The target was large ribosomal subunit protein bL17.

Target sequence: MRHRVDGRHFGRTANQRKALLRGLLASLIKYERIETTVAKAKAVKEIADRLVTFGKRGDLHSRRLAFSYLPNKELVRKLFNEIAPRFADRNGGYVRIVRTGFRIKDSAPMAILEFVDYKKPEKEEKKSEQ

Starting minibinder sequence: GPPRRVIVDLRVRSREEPDGVRVTVEPLSPLRTSRGRPIYLDFSAHRDGKTVEVNFRFYNAAGKLLAEAGLEEDLPDPPVSLELPIAD

Modelled complex:
Amino acid sequence: MRHRVDGRHFGRTANQRKALLRGLLASLIKYERIETTVAKAKAVKEIADRLVTFGKRGDLHSRRLAFSYLPNKELVRKLFNEIAPRFADRNGGYVRIVRTGFRIKDSAPMAILEFVDYKKPEKEEKKSEQ
Amino acid sequence: GPPRRVIVDLRVRSREEPDGVRVTVEPLSPLRTSRGRPIYLDFSAHRDGKTVEVNFRFYNAAGKLLAEAGLEEDLPDPPVSLELPIAD
């Protein structure tokens, strides 16, 4: 039986998208670099930048807000204690998108979503100091 | 043969200007295929809201397009690594 409520049908789509994005957000915080579609990367980036801002504030209210987006105590702890402090001198733009190509199966445009300070290869670090 | 992955490390910087954004791109090492052949970089950039979008194109000496990549970053400054599927 079809339920006819325009706002609720749209809201249900928004809830399904929010649940999908929470999984990707958790993976980003855990692994700090993930591969996904460009569309999903853009959506996750918007939320992730906000979460880092909450982590930089560091107060209890900000931690509760972060938990509403990311209901996982271990990952919120990592966000606040490990990730956000790395960006003390940066205001915004903590996560970036690197477009890498298309998925063979369905040609979906793919991207790497990563923190801008991700991975400092030993070769690159040495050359940067020269 | 099948494409091989080539890692390209780039320093991308941006500066706001009256007419838009000025972007510079500096390879951190010589751009070469896995067999040592030169790779030539071209790029274009623009600001889309708060985000700078950079589109990279990589060519061989004959001018054939080898690979493309993109970057979307609000404040380009930290180096970025691109993994490119380049046939050699």
């Amino acid at each position: 039986m079809r339920h006819r409520v325009d706002g609720r049908h749209f809201g249900r789509t928004a809830n399904q998208r929010k649940a999908l994005l929470r999984g990707l957000l958790a993976s980003l915080i855990k692994y700090e670099r993930i591969e996904t579609t460009v569309a999903k990367a853009k959506a996750v980036k918007e939320i992730a930048d906000r979460l880092v801002t909450f982590g930089k504030r560091g107060d209890l209210h900000s931690r509760r807000l972060a938990f509403s987006y990311l209901p996982n105590k271990e990952l919120v702890r990592k966000l606040f204690n490990e990730i956000a402090p790395r960006f003390a001198d940066r205001n915004g733009g903590y996560v970036r998108i690197v477009r890498t190509g298309f998925r063979i199966k369905d040609s979906a445009p793919m991207a790497i979503l990563e923190f801008v300070d991700y991975k400092k290869p030993e070769k690159e670090e040495k050359k940067s100091e020269q | 043969g099948p494409p091989r992955r080539v890692i390209v490390d780039l320093r991308v910087r941006s500066r706001e200007e009256p007419d838009g954004v000025r972007v510079t791109v500096e390879p951190l090492s010589p751009l070469r295929t896995s067999r040592g052949r030169p790779i030539y970089l071209d790029f274009s950039a623009h600001r889309d809201g708060k985000t700078v979008e950079v589109n990279f194109r990589f060519y061989n000496a004959a001018g054939k397009l080898l690979a493309e990549a993109g970057l979307e970053e609000d404040l380009p400054d930290p180096p970025v690594s691109l993994e490119l599927p380049i046939a050699d």

All structures and binding outcomes described here were computed, not measured.

The first candidate carried Ala69Glu and Asp74Glu. Binder Ala69 had only grazed target Arg99, while the loop residue Asp74 had formed a salt bridge with target Lys45, lying against Gly93 and near the like-charged Asp49. Predicted affinity fell sharply. No reliable pose emerged; the longer acid at 74 may have fitted poorly between opposite charges, though either change could have been responsible.

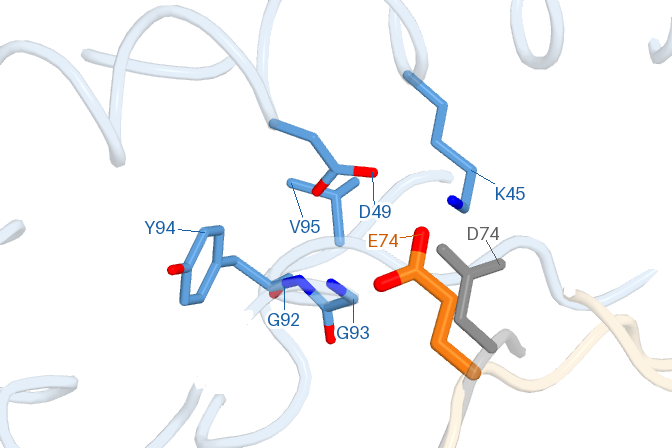
Asp74Glu overlaid on the earlier pose near target Lys45, Asp49 and Gly93, with the old side chain gray, the new one orange and target residues blue. In every panel, a dashed line is a polar contact in that particular model; the description keeps to bonds found in a majority of the models.

Ser29Asn and Glu73Met were tried on the starting design. Binder Ser29 had made no lasting contact, but Glu73 had paired with target Arg90 and Arg96 and rested against Val116. The combination was predicted to be very damaging. The binder could not be placed with confidence, plausibly because neutral methionine offered the arginines no countercharge.

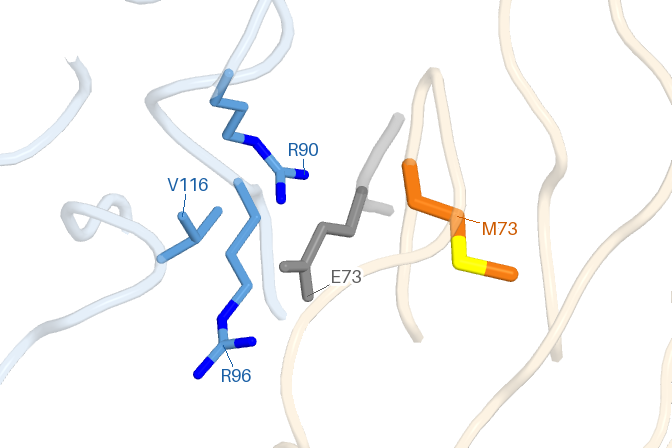
Glu73Met beside target Arg90, Arg96 and Val116.

The next candidate combined Asp9Ala, at a position without steady target contact, with Glu72Ala. Binder Glu72, on strand 5, had bridged target Lys42 and Arg99 while its backbone hydrogen-bonded to that of Ile97. The changes were predicted to impair binding severely. The pose became uncertain, and the removal of a carboxylate serving both basic residues seemed the likelier cause.

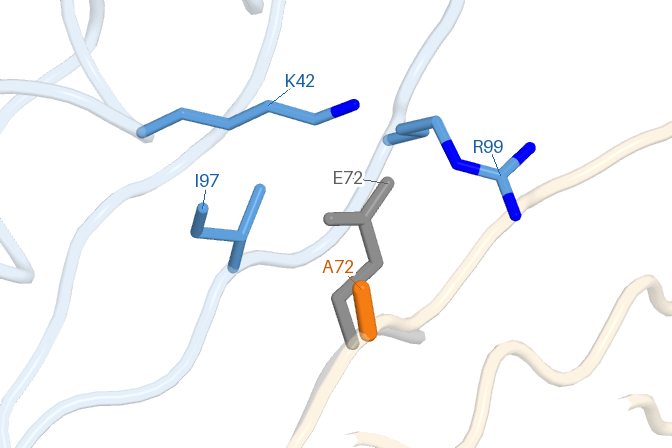
Glu72Ala overlaid on the earlier pose, with target Lys42, Ile97 and Arg99.

Leu75Tyr came with Val80Glu. The backbone of binder Leu75 had hydrogen-bonded to target Arg90, and Val80, on strand 6, had leaned on target Arg96. Predicted affinity fell. Without a dependable pose, crowding by the aromatic ring could not be distinguished from loss of valine's nonpolar contact.

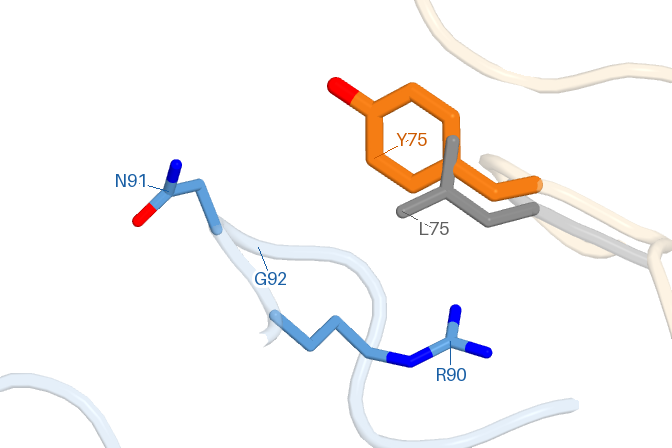
Leu75Tyr near target Arg90, Asn91 and Gly92.

Gly70Gln and Val80Asn altered the binder glycine that shared a backbone hydrogen bond with target Arg99 and the valine that touched target Arg96. They were predicted to destabilize the complex greatly. No convincing arrangement was found. A side chain at 70 might have disturbed the strand pairing, or a polar amide at 80 might have packed poorly.

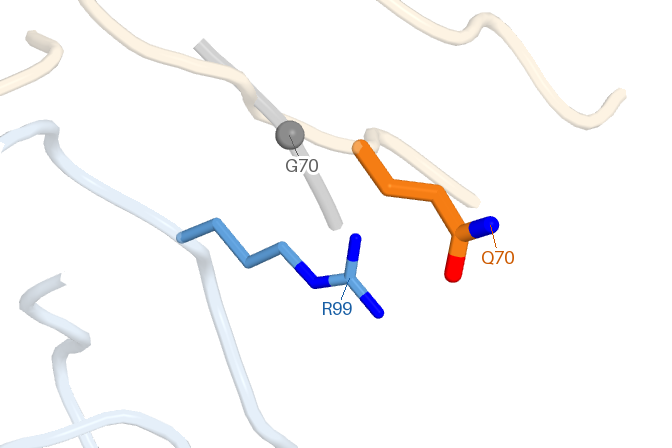
Gly70Gln beside target Arg99.

Val80Asp, made alone, replaced the same binder contact with target Arg96. Predicted affinity dropped steeply, and the binding mode was unresolved. An acid beside arginine might look attractive, but this position probably needed a nonpolar, strand-favoring residue against the arginine's hydrocarbon stem, consistent with the glutamate and asparagine candidates.

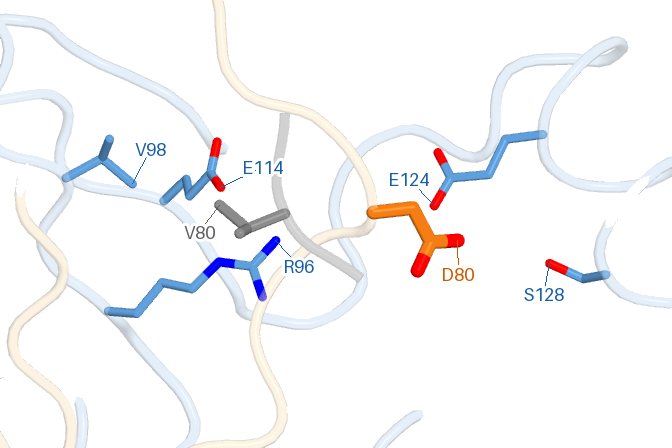
Val80Asp overlaid on the earlier pose, with target Arg96, Val98 and Glu114.

Ala69Ser and Gly70Asp changed neighboring binder residues, one brushing target Arg99 and the other bonded to its backbone. This candidate was predicted to be strongly damaging. It gave no trustworthy pose. Like the glutamine candidate, it suggested a preference for glycine at 70, although neither isolated that position.

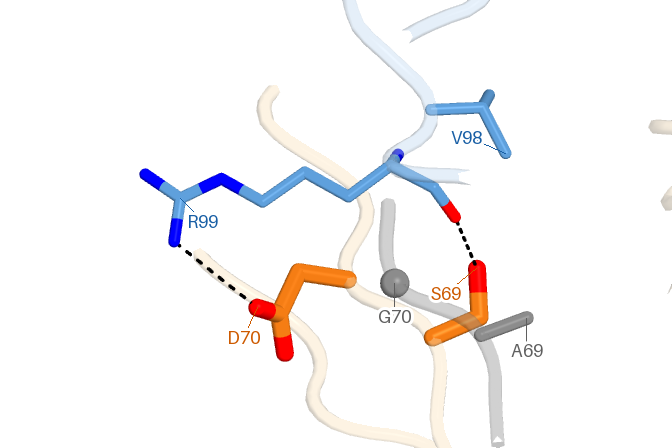
Gly70Asp and Ala69Ser near target Val98 and Arg99.

With the starting design still the running best, Val54Thr changed a strand 4 residue in marginal contact with target Arg99. Predicted affinity rose sharply, and this candidate became the running best. Threonine made similarly faint contact, while binder Glu73 lost its salt bridge to target Arg90 and its contact with Val116. The contacts did not explain the gain.

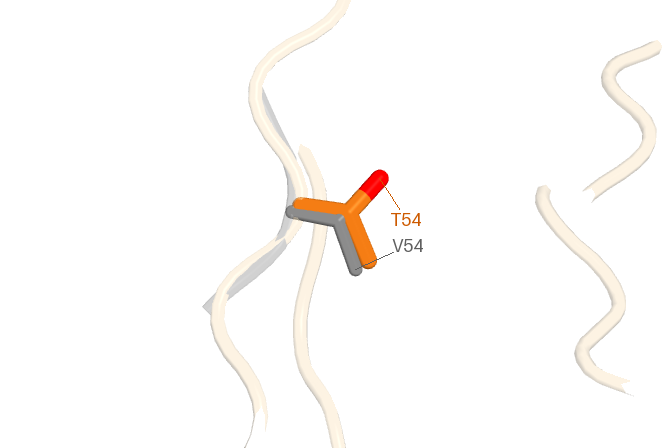
Val54Thr, with no target residue close enough to be drawn.

Asn55Pro and Leu75Phe were added to that design. Binder Asn55 had hydrogen-bonded to target Arg99, and Leu75 had lain against target Arg90 while bonding to it through the backbone. The pair was predicted to impair binding heavily. No reliable pose remained. Proline lacks a backbone NH and may have disrupted strand 4; phenylalanine, like tyrosine, may also have been too bulky.

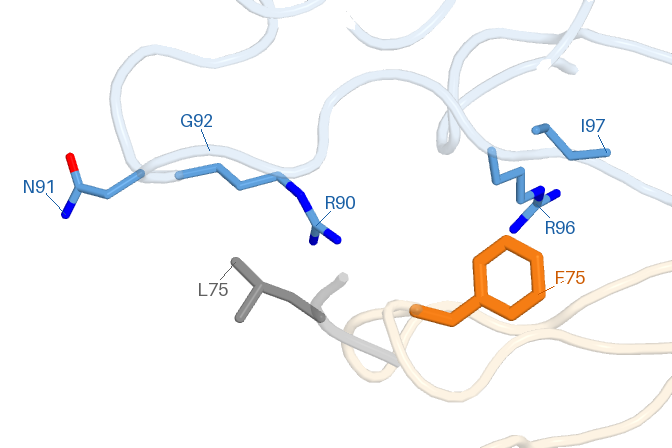
Leu75Phe overlaid on the earlier pose near target Arg90, Asn91 and Gly92.

Leu75Met changed the same binder residue beside target Arg90, together with Glu83Asp at a position lacking persistent contact. The candidate was predicted to be advantageous, and both changes were carried forward. Met75 kept the Arg90 interactions and also reached target Gly92, whereas Asp83 remained disengaged. A flexible nonpolar chain may have followed the target loop better, but its contribution was not isolated.

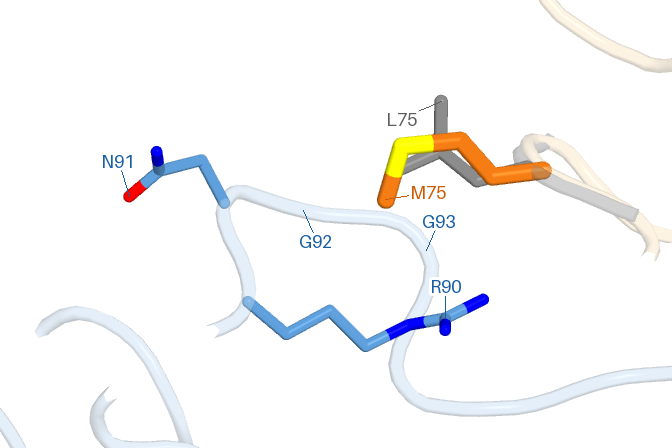
Leu75Met with target Arg90, Asn91, Gly92 and Gly93.

Pro78Glu replaced a binder loop residue nestled against target Arg90 and Val116. It was predicted to destabilize the complex markedly. The binder shifted, and Glu78 found no steady partner. Proline's compact ring and restricted backbone had probably provided a fit that a mobile acid could not reproduce.

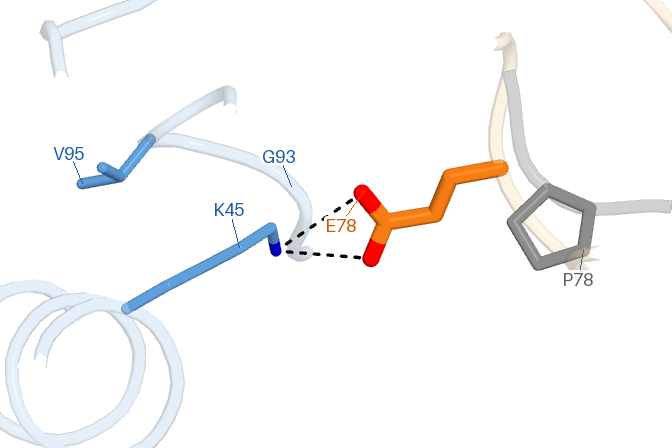
Pro78Glu, with the old binder overlaid on the new pose, near target Lys45, Gly93 and Val95.

Asn55Asp and Ala69Leu both lay near target Arg99, which binder Asn55 had hydrogen-bonded and Ala69 had scarcely touched. They were predicted to improve binding and joined the running best. Asp55 formed a salt bridge with Arg99, and Leu69 lightly brushed target Val98 and Arg99. Binder Leu82 also settled against Val98, although binder Lys50 approached the like-charged target Lys45. The added charge pair and nonpolar contact could both have helped, so neither change earned sole credit.

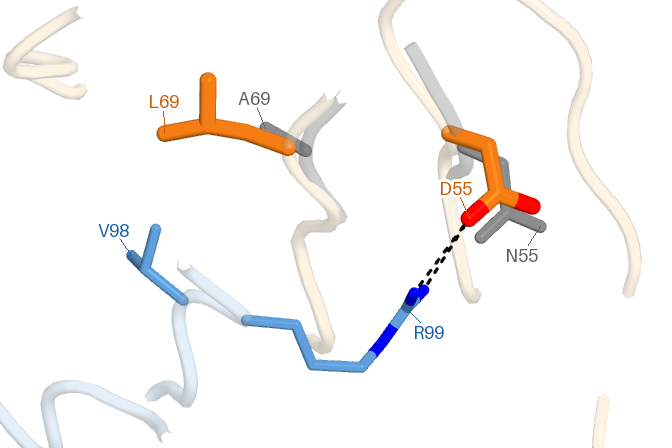
Asn55Asp and Ala69Leu beside target Val98 and Arg99.

Leu71Ile and Glu73Asp changed strand 5 residues that had both rested on target Arg96, with Glu73 also forming a salt bridge to it. Predicted affinity fell a long way. Ile71 touched target Val98 instead, Asp73 paired with both Arg90 and Arg96, and the backbone of binder Pro78 gained a hydrogen bond to Arg96. However, binder Met75 lost target Gly92, and binder Leu82 lost Val98. The extra polar contacts apparently failed to offset the altered packing.

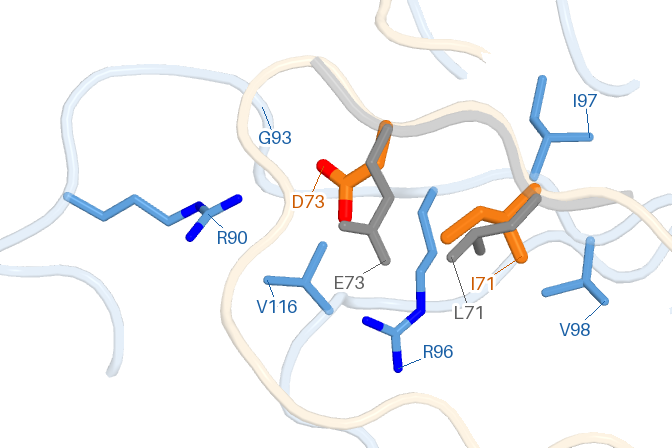
Glu73Asp and Leu71Ile with target Arg90, Arg96, Val98 and Val116.

Leu71Glu alone replaced the binder leucine lying against target Arg96. It was predicted to be highly damaging, and no pose could be trusted. As at position 80, charge seemed a poor substitute for nonpolar contact; the isoleucine candidate hinted that leucine's shape mattered too.

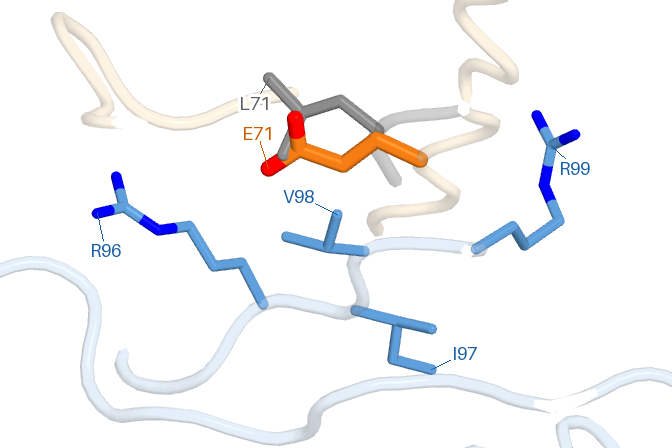
Leu71Glu overlaid on the earlier pose, with target Arg96, Ile97, Val98 and Arg99.

Gly70Asp was then combined with Met75Gln. Binder Gly70 had paired with the backbone of target Arg99, while Met75 had contacted target Arg90 and Gly92. Predicted affinity dropped greatly. In a shifted pose, both positions kept their backbone hydrogen bonds, and Asp70 pressed against Arg99. Gln75 exchanged methionine's packing for hydrogen bonds to the backbone of target Asn91 and Gly92. Added bulk at 70 or lost nonpolar contact at 75 may have outweighed those bonds.

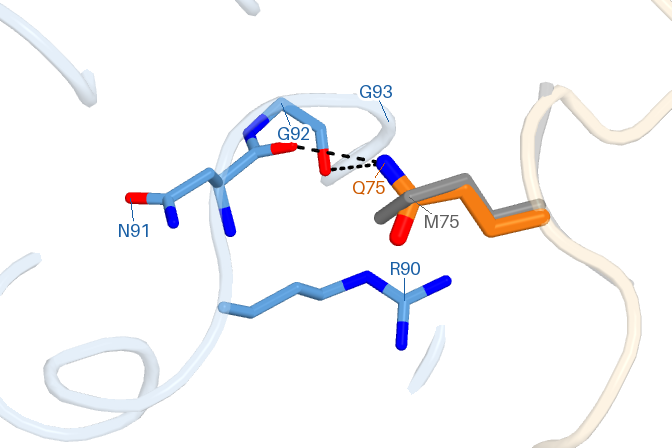
Met75Gln near target Arg90, Asn91, Gly92 and Gly93.

Glu53Lys and Leu82Val changed a binder acid paired with target Arg99 and a leucine touching target Val98. They were predicted to impair binding severely. The pose was left undetermined. Lysine probably repelled Arg99, and the shorter valine may have fallen short of Val98.

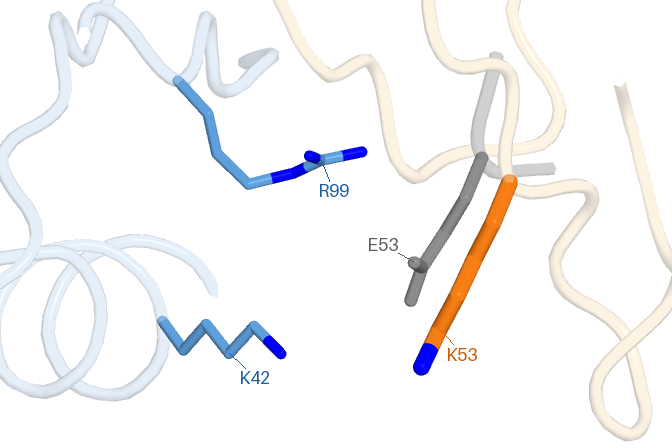
Glu53Lys overlaid on the earlier pose beside target Lys42 and Arg99.

The best design overall carried Val54Thr, Asn55Asp, Ala69Leu, Leu75Met and Glu83Asp. Its interface was modelled with confidence, and it was predicted to bind far better than the starting design.

Final sequence: GPPRRVIVDLRVRSREEPDGVRVTVEPLSPLRTSRGRPIYLDFSAHRDGKTVETDFRFYNAAGKLLAELGLEEDMPDPPVSLDLPIAD

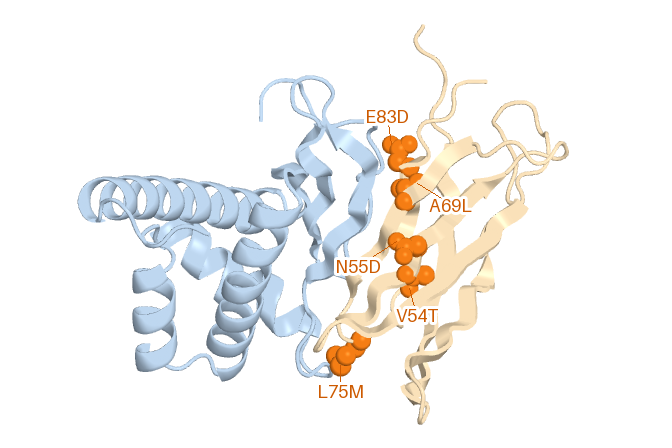
The whole final complex, with the target pale blue, the binder pale orange and side chains differing from the start as orange spheres.

The predictions favored a binder strand pairing with the backbone of target Ile97 and Arg99 through Glu72 and Gly70, with acids placed around it. Binder Glu53, Asp55 and Glu72 surrounded target Arg99, with Glu72 also reaching Lys42; binder Glu73 met target Arg96, and binder Asp74 met target Lys45. Nonpolar binder residues completed the fit: Leu71 and Val80 against target Arg96, Met75 against Arg90 and Gly92, Pro78 against Arg90 and Val116, and Leu82 against Val98. Threonine was favored at binder position 54 for no evident reason.

The clearest thing to avoid was an acid at binder position 71, 78 or 80, despite the nearby arginines. Paired changes argued, less directly, against side chains at 70, aromatic or polar residues at 75, proline at 55, and removing, reversing or resizing the interface acids. This basic surface was predicted to prefer negative charge only where close packing was preserved.